Scientist: The target is an integrase core domain protein from Acinetobacter, possibly one domain of it, and the binder is a nanobody, numbered sequentially.

Target: MDRQFTVTQPNKVWTTDITYIRTKQGWLYLCVMLDLFSRRIVGWQTSHRIDRQLVCDTFNYAMARQGYPTGVMVHSDQGSQYFSRDFRALLLTNDCTQSMSRSLAQYTAHVGIMQ

Starting nanobody: EVQLLESGGGLVQPGGSLRLSCAASGRTDSIKAIGWFRQAPGKGREFVATIIWSVGLPYYGDSVKGRFTISRDNSKNTAYLQMNSLRAEDTAVYYCAAIVGRHELIDDPEEYDYWGQGTQVTVSS

Co-folded model of the target and the binder:
Amino acid sequence: MDRQFTVTQPNKVWTTDITYIRTKQGWLYLCVMLDLFSRRIVGWQTSHRIDRQLVCDTFNYAMARQGYPTGVMVHSDQGSQYFSRDFRALLLTNDCTQSMSRSLAQYTAHVGIMQ
Amino acid sequence: EVQLLESGGGLVQPGGSLRLSCAASGRTDSIKAIGWFRQAPGKGREFVATIIWSVGLPYYGDSVKGRFTISRDNSKNTAYLQMNSLRAEDTAVYYCAAIVGRHELIDDPEEYDYWGQGTQVTVSS
């Protein structure tokens, strides 16, 4: 799929990104997945680490909330957590695909605190 | 440009419950978070809880985890603080506050841009 997504139905393309939330106890990382058609956040998770588990947990949460759609393409930046064997296997098991780009700005949900 | 109005305070026995409301008006589309702070006599403001408005993510102070729940109703621009298992040490004036600008810390009162007038919560037998 090219970098310009034409989306006419929900649960065809989800974008994902991580926002950093600072607290007196340290950083809290918020991973979100956003459905491009509806512009709604379909899932999120937090962690004290930016790793493959955070991304996998976010995807699983979004899948459960959306009723386990198939054929979802998950679009992200090129962060190492998205290159993981575990995340790629999780997408394949759910009949979903992955897309990655060098640019995040166009469609990623913005949680606002760190901007 | 944002006005906040607290309600729901009162007198309650130990072990009881209260629900506070924080209704926002004005330029509410700029709100990034709504939080609750409390101040007992002679003490500074203590962080209680905040909710990140875009996703509804709650974050709690250690002293209230497991007893208090923060939530929101986007359609009414209102945040709620459900306070269960109340203790004498929860007695304070409770203030809601909002972040609309840049900030470093979500649990620091100095980072909050707008404040309500406060509502008294008293836990006493």

Where is the site?

Colleague: It spans the target's strands around Ile21, Arg22 and Trp44, and loops carrying Lys24 and Ile113. All structures and outcomes here are model predictions, plausible but unverified by measurement.

Scientist: What does I52W do in CDR2?

Colleague: Predicted affinity falls sharply. Ile52 rests against the target's Ile21 and Ile113, whereas tryptophan yields no reliable pose, probably through crowding.

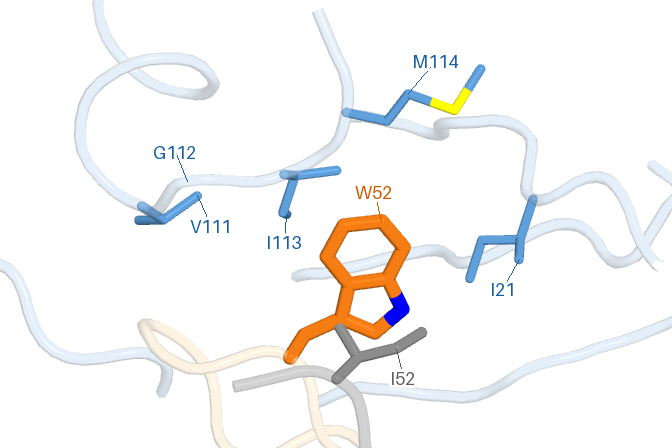
I52W near target Ile21 and Ile113, with the old side chain gray, the new orange and target residues blue. Throughout, dashed lines are the polar contacts of just the one model drawn; a bond that most other predictions lack is treated as absent in the text.

Scientist: And L57S with E110D?

Colleague: That design outperforms in silico and becomes the baseline. CDR2's position 57 trades the target's Thr46 for Trp44, and Val55 gains hydrophobic contacts. CDR3's position 110 makes no lasting contact either way, and neither substitution can be credited alone.

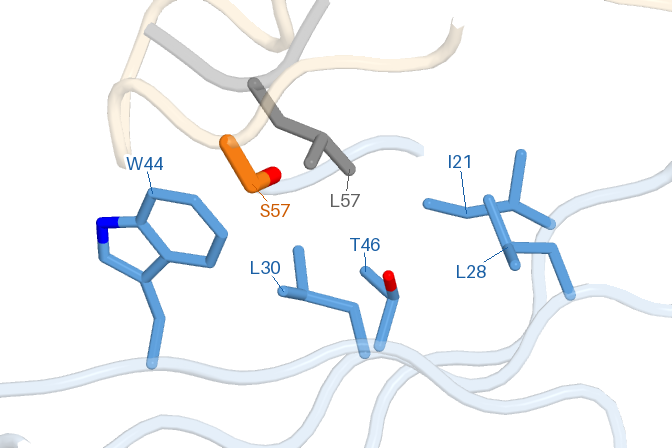
L57S near target Trp44 and Thr46.

Scientist: G56R with H103F?

Colleague: The calculation disfavors them. Position 56 still only grazes the target's Trp44, while CDR3's position 103 moves from Met114 to Ile113. Ser57 loses its Trp44 contact, which may contribute.

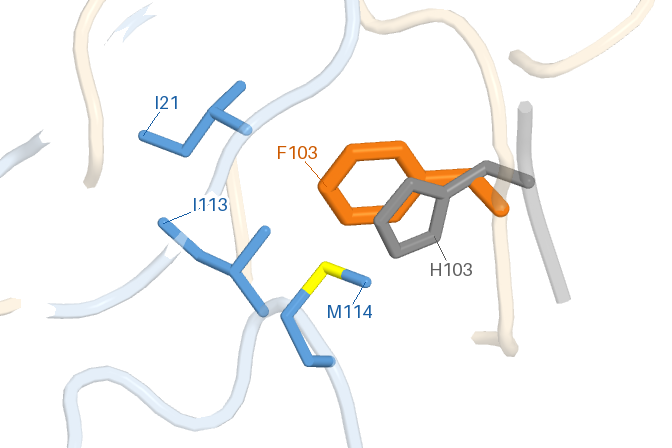
H103F near target Ile113 and Met114.

Scientist: E104V and L105A, both in CDR3?

Colleague: Binding is predicted to be far worse, with no dependable pose. Glu104 forms a salt bridge with the target's Arg22, and Leu105 lies along Arg22, Thr23 and Lys24. Losing either the charge or the bulk could matter.

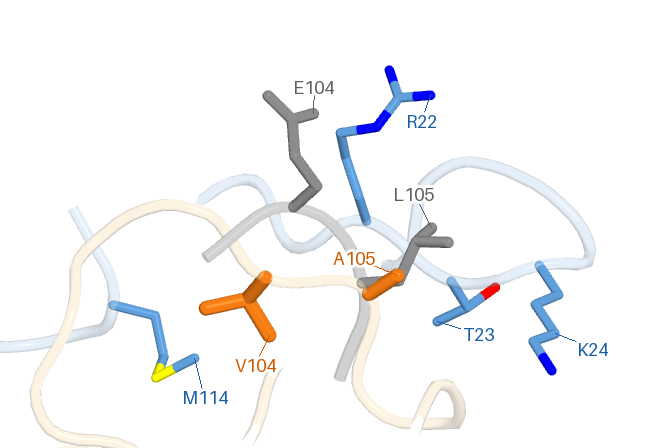
E104V and L105A overlaid on the earlier pose, near target Arg22 and Lys24.

Scientist: What about P58M with E104D?

Colleague: They underperform badly in silico, and the model cannot place the binder confidently. Pro58 contacts the target's Trp44 and may stiffen CDR2. Aspartate keeps the charge but may be too short for Arg22.

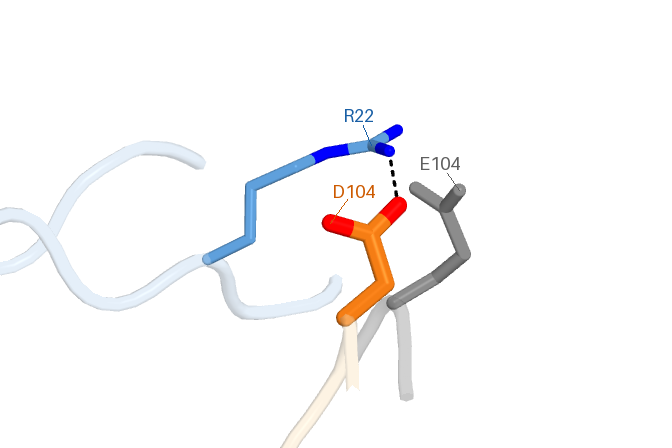
E104D near target Arg22.

Scientist: I106Y in CDR3?

Colleague: It is strongly disfavored by the calculation. Ile106 sits against the target's Ile21 and Thr23, hydrogen bonding to Arg22 backbone to backbone. Tyrosine gives no convincing pose, perhaps because its ring fits poorly.

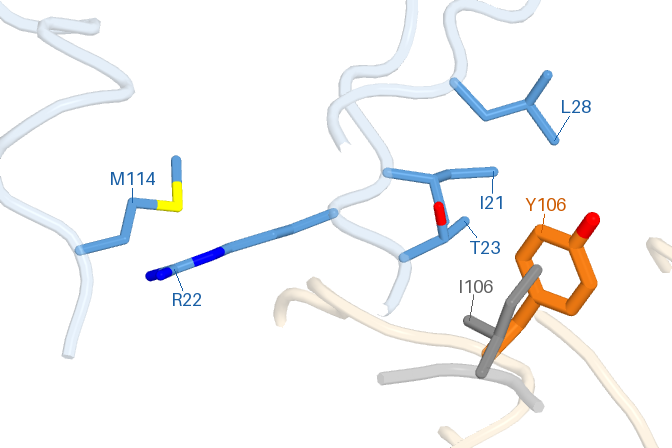
I106Y near target Ile21, Arg22 and Thr23.

Scientist: And I106L?

Colleague: Predicted affinity again falls steeply, without a trustworthy pose. Leucine matches isoleucine in size but branches farther out, so shape seems to matter beside this target strand.

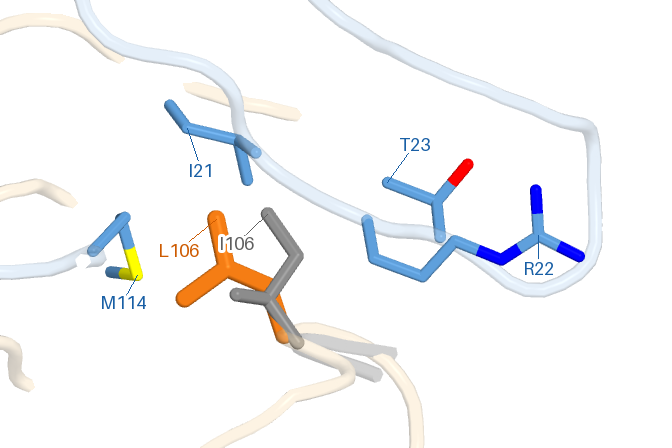
I106L near target Ile21, Arg22 and Thr23.

Scientist: S54L in CDR2?

Colleague: This design is predicted to bind better and becomes the baseline. Serine's hydrogen bond to the target's Val111 backbone gives way to leucine packing against Ile113, which the binder's Ile52 also regains. The hydrophobic contact plausibly outweighs the lost bond.

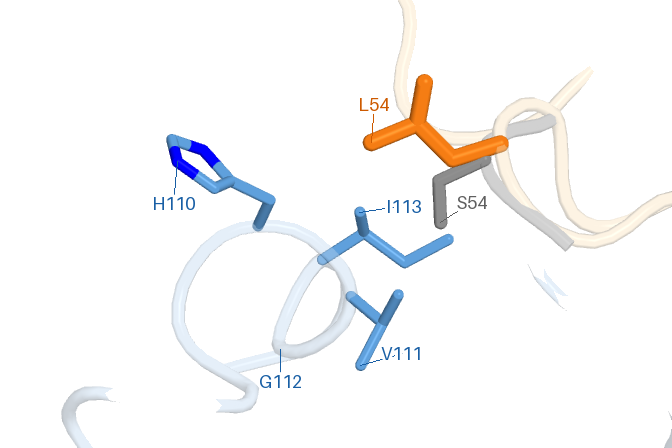
S54L near target Val111 and Ile113.

Scientist: Then L54I?

Colleague: It underperforms in silico. The side chain moves from the target's Ile113 to Val111. Val55 gains a backbone hydrogen bond to Trp44 but loses Val32, and Ile52 loses Ile113, apparently a poor trade here.

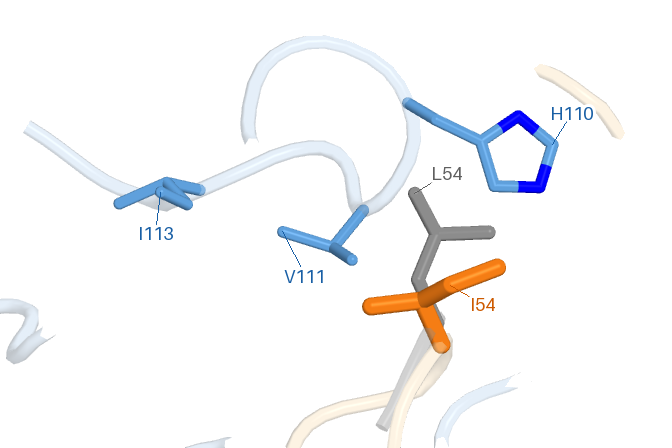
L54I near target Val111 and Ile113.

Scientist: I52G, Y59W, I106V and D108G together?

Colleague: Predicted binding is much worse, and no credible pose emerges. Ile52 and Ile106 both cover the target's Ile21, Tyr59 meets Thr23 and Leu28, and Asp108 meets Lys24. Three side chains shrink while one grows, so the cause is unclear.

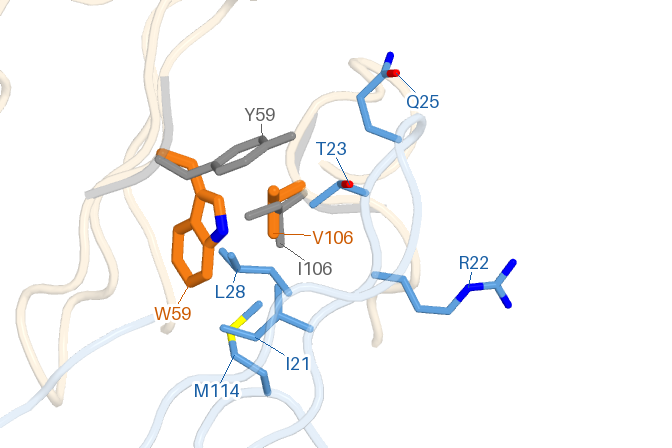
Y59W and I106V overlaid on the earlier pose, near target Ile21, Thr23 and Leu28.

Scientist: V55I with D107E?

Colleague: The calculation heavily disfavors the pair and leaves the pose uncertain. Val55 nestles among the target's Leu30, Val32, Ile41 and Trp44, while Asp107 hydrogen bonds to Lys24's backbone. One extra carbon might upset either fit.

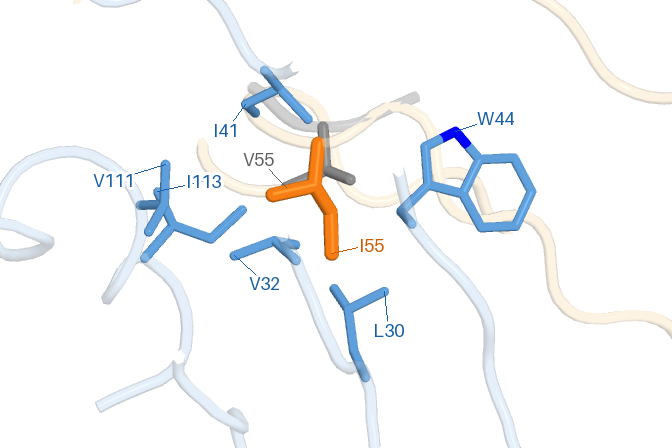
V55I overlaid on the earlier pose, among target Leu30, Val32, Ile41 and Trp44.

Scientist: A33T, L54V, S57L and H103L?

Colleague: Predicted affinity rises, making this the baseline. The pose shifts: Leu103 contacts the target's Ile21, where histidine met Met114, and both Leu103 and Leu105 form backbone hydrogen bonds with Arg22. Val54 moves to Val111, Leu57 stays on Trp44, and Val55 bonds to Trp44's backbone. CDR1's Thr33 has no stable contact. The new backbone pairing may explain the gain, but no substitution is isolated.

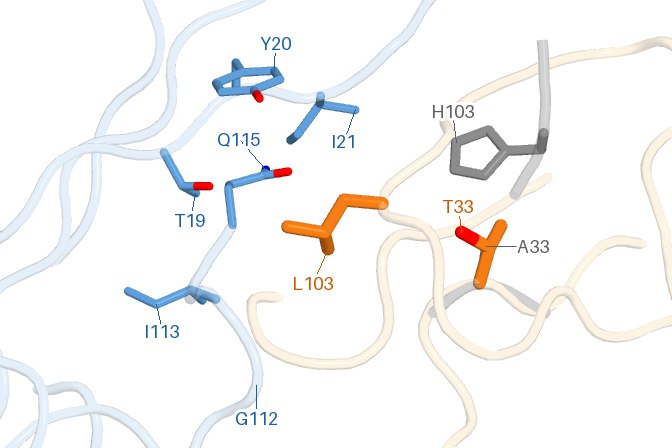
H103L and A33T, with the old binder overlaid on the new pose, near target Ile21 and Ile113.

Scientist: What does I106P do?

Colleague: It underperforms severely in silico. Ile106 now only brushes the target's Arg22 and Lys24, and proline makes no persistent contact. Yet Leu103 and Val55 lose their backbone bonds, suggesting that proline distorts the loop and unsettles the interface.

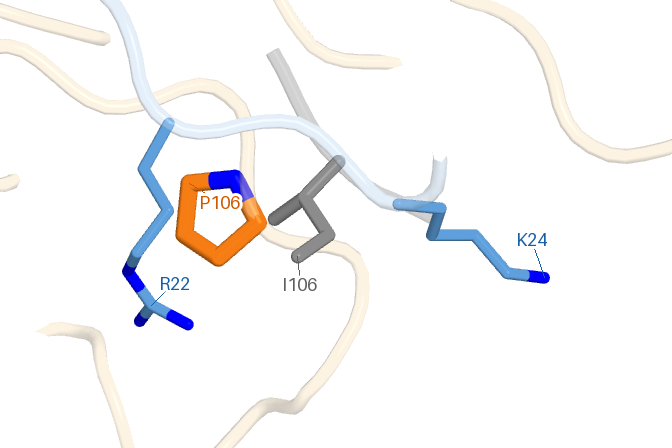
I106P near target Arg22 and Lys24.

Scientist: L57I with E104V?

Colleague: That design is predicted to bind far worse. Ile57 adds the target's Leu30 to its Trp44 contact, but Val104 cannot form a salt bridge with Arg22. The pose shifts, losing both backbone bonds to Arg22 and Asp107's salt bridge with Lys24, which the added packing apparently cannot offset.

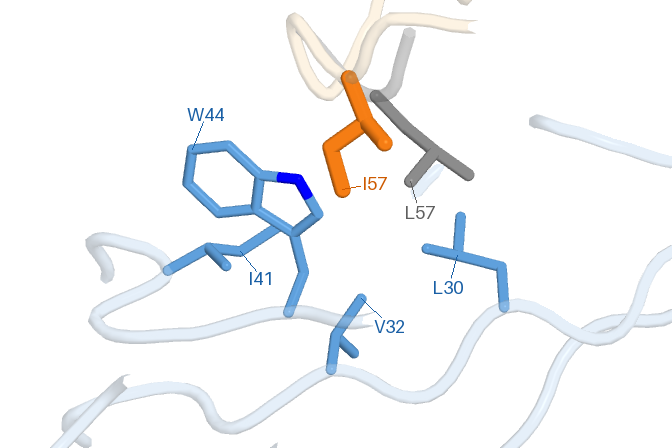
L57I, with the old binder overlaid on the new pose, near target Leu30 and Trp44.

Scientist: I52Y, V55T, L57I and Y59F, all in CDR2?

Colleague: Predicted affinity falls a long way as the pose moves. Ile57 and Phe59 gain hydrophobic contacts, but Tyr52 hardly reaches the target's Ile21, and Thr55 swaps Leu30 and Trp44 for Ile41. Leu103 also loses its hold on Ile21 and Arg22, so the new contacts may come at CDR3's expense.

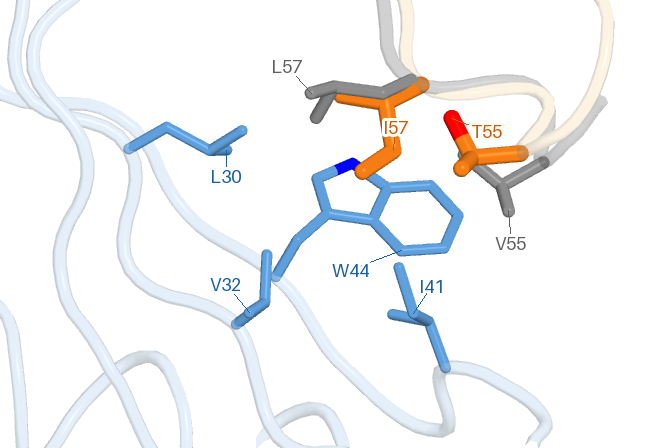
L57I and V55T, with the old binder overlaid on the new pose, near target Leu30, Ile41 and Trp44.

Scientist: E104Y alone?

Colleague: It is disfavored by the calculation. Tyrosine lies against the target's Arg22 and Trp27 but gives up the salt bridge, and Asp107 loses its bridge to Lys24. Charge pairing seems more valuable here than aromatic contact.

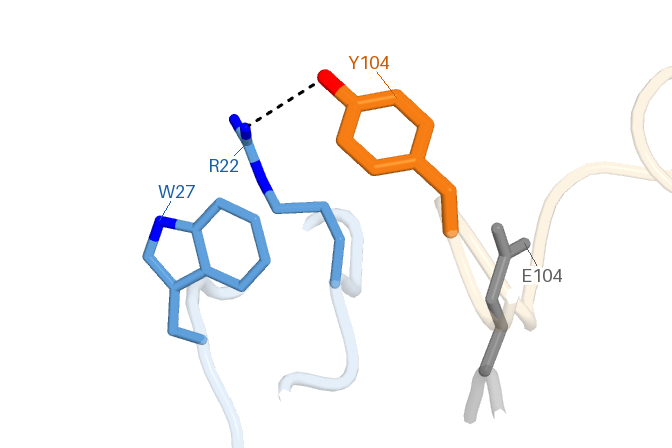
E104Y, with the old binder overlaid on the new pose, near target Arg22 and Trp27.

Scientist: L57V, L103I, L105A and D107E?

Colleague: Together they underperform by a wide margin in silico. In a shifted pose, Val57 only skims the target's Trp44, and Ile103 and Ala105 keep some packing but lose the backbone bonds to Arg22. Glu107 bonds to Lys24's backbone instead of pairing with its charge. Any of these losses could contribute.

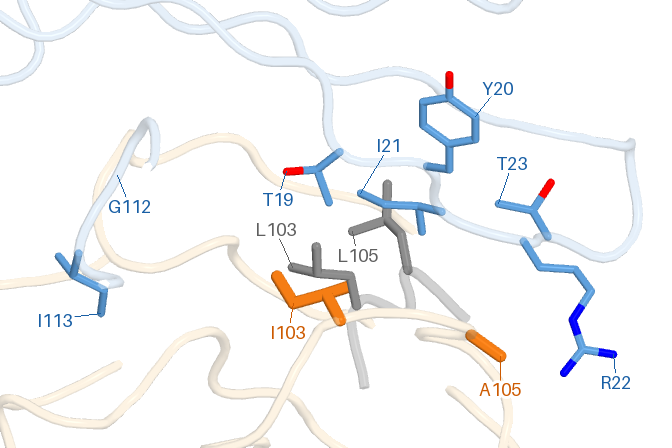
L103I and L105A near target Ile21 and Arg22.

Scientist: And L103R?

Colleague: Predicted binding is worse. Arginine loses leucine's contact with the target's Ile21 and its backbone bond to Arg22, and the pose shifts. A long, charged side chain probably suits this hydrophobic spot poorly.

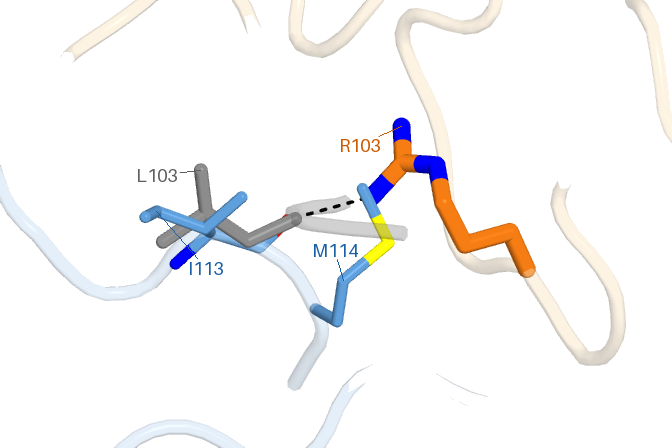
L103R, with the old binder overlaid on the new pose, near target Ile113 and Met114.

Scientist: Which design is best overall?

Colleague: The one carrying A33T, S54V, H103L and E110D relative to the start, with Leu57 restored. It is predicted to bind far better than the starting nanobody, with moderate confidence in the interface.

Final nanobody: EVQLLESGGGLVQPGGSLRLSCAASGRTDSIKTIGWFRQAPGKGREFVATIIWVVGLPYYGDSVKGRFTISRDNSKNTAYLQMNSLRAEDTAVYYCAAIVGRLELIDDPDEYDYWGQGTQVTVSS

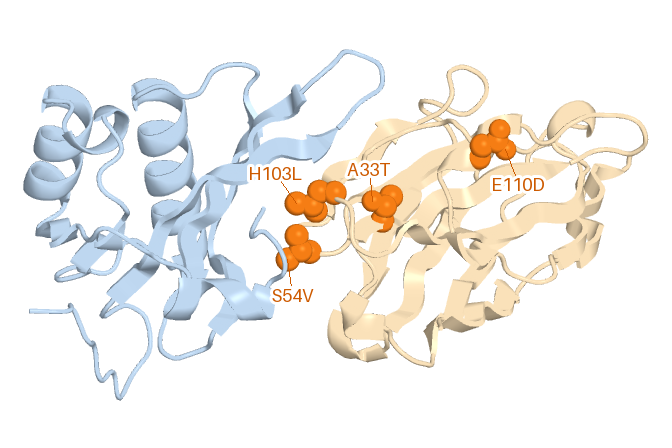
The final complex, with the target pale blue, the binder pale orange and side chains differing from the start as orange spheres.

Scientist: So what does this target want?

Colleague: The predictions favor aliphatic side chains in CDR2: Ile52 on the target's Ile21, Val54 on Val111, Val55 on Leu30 and Trp44, and Leu57 on Trp44. In CDR3 they favor Leu103 on Ile21, backbone pairing from Leu103 and Leu105 to Arg22, and acidic partners for the target's basic residues: Glu104 and Glu111 for Arg22, Asp107 for Lys24. They disfavor aromatic residues at binder position 52, arginine at 103, replacing Glu104 or Ile106, and extra packing gained at the cost of the backbone bonds.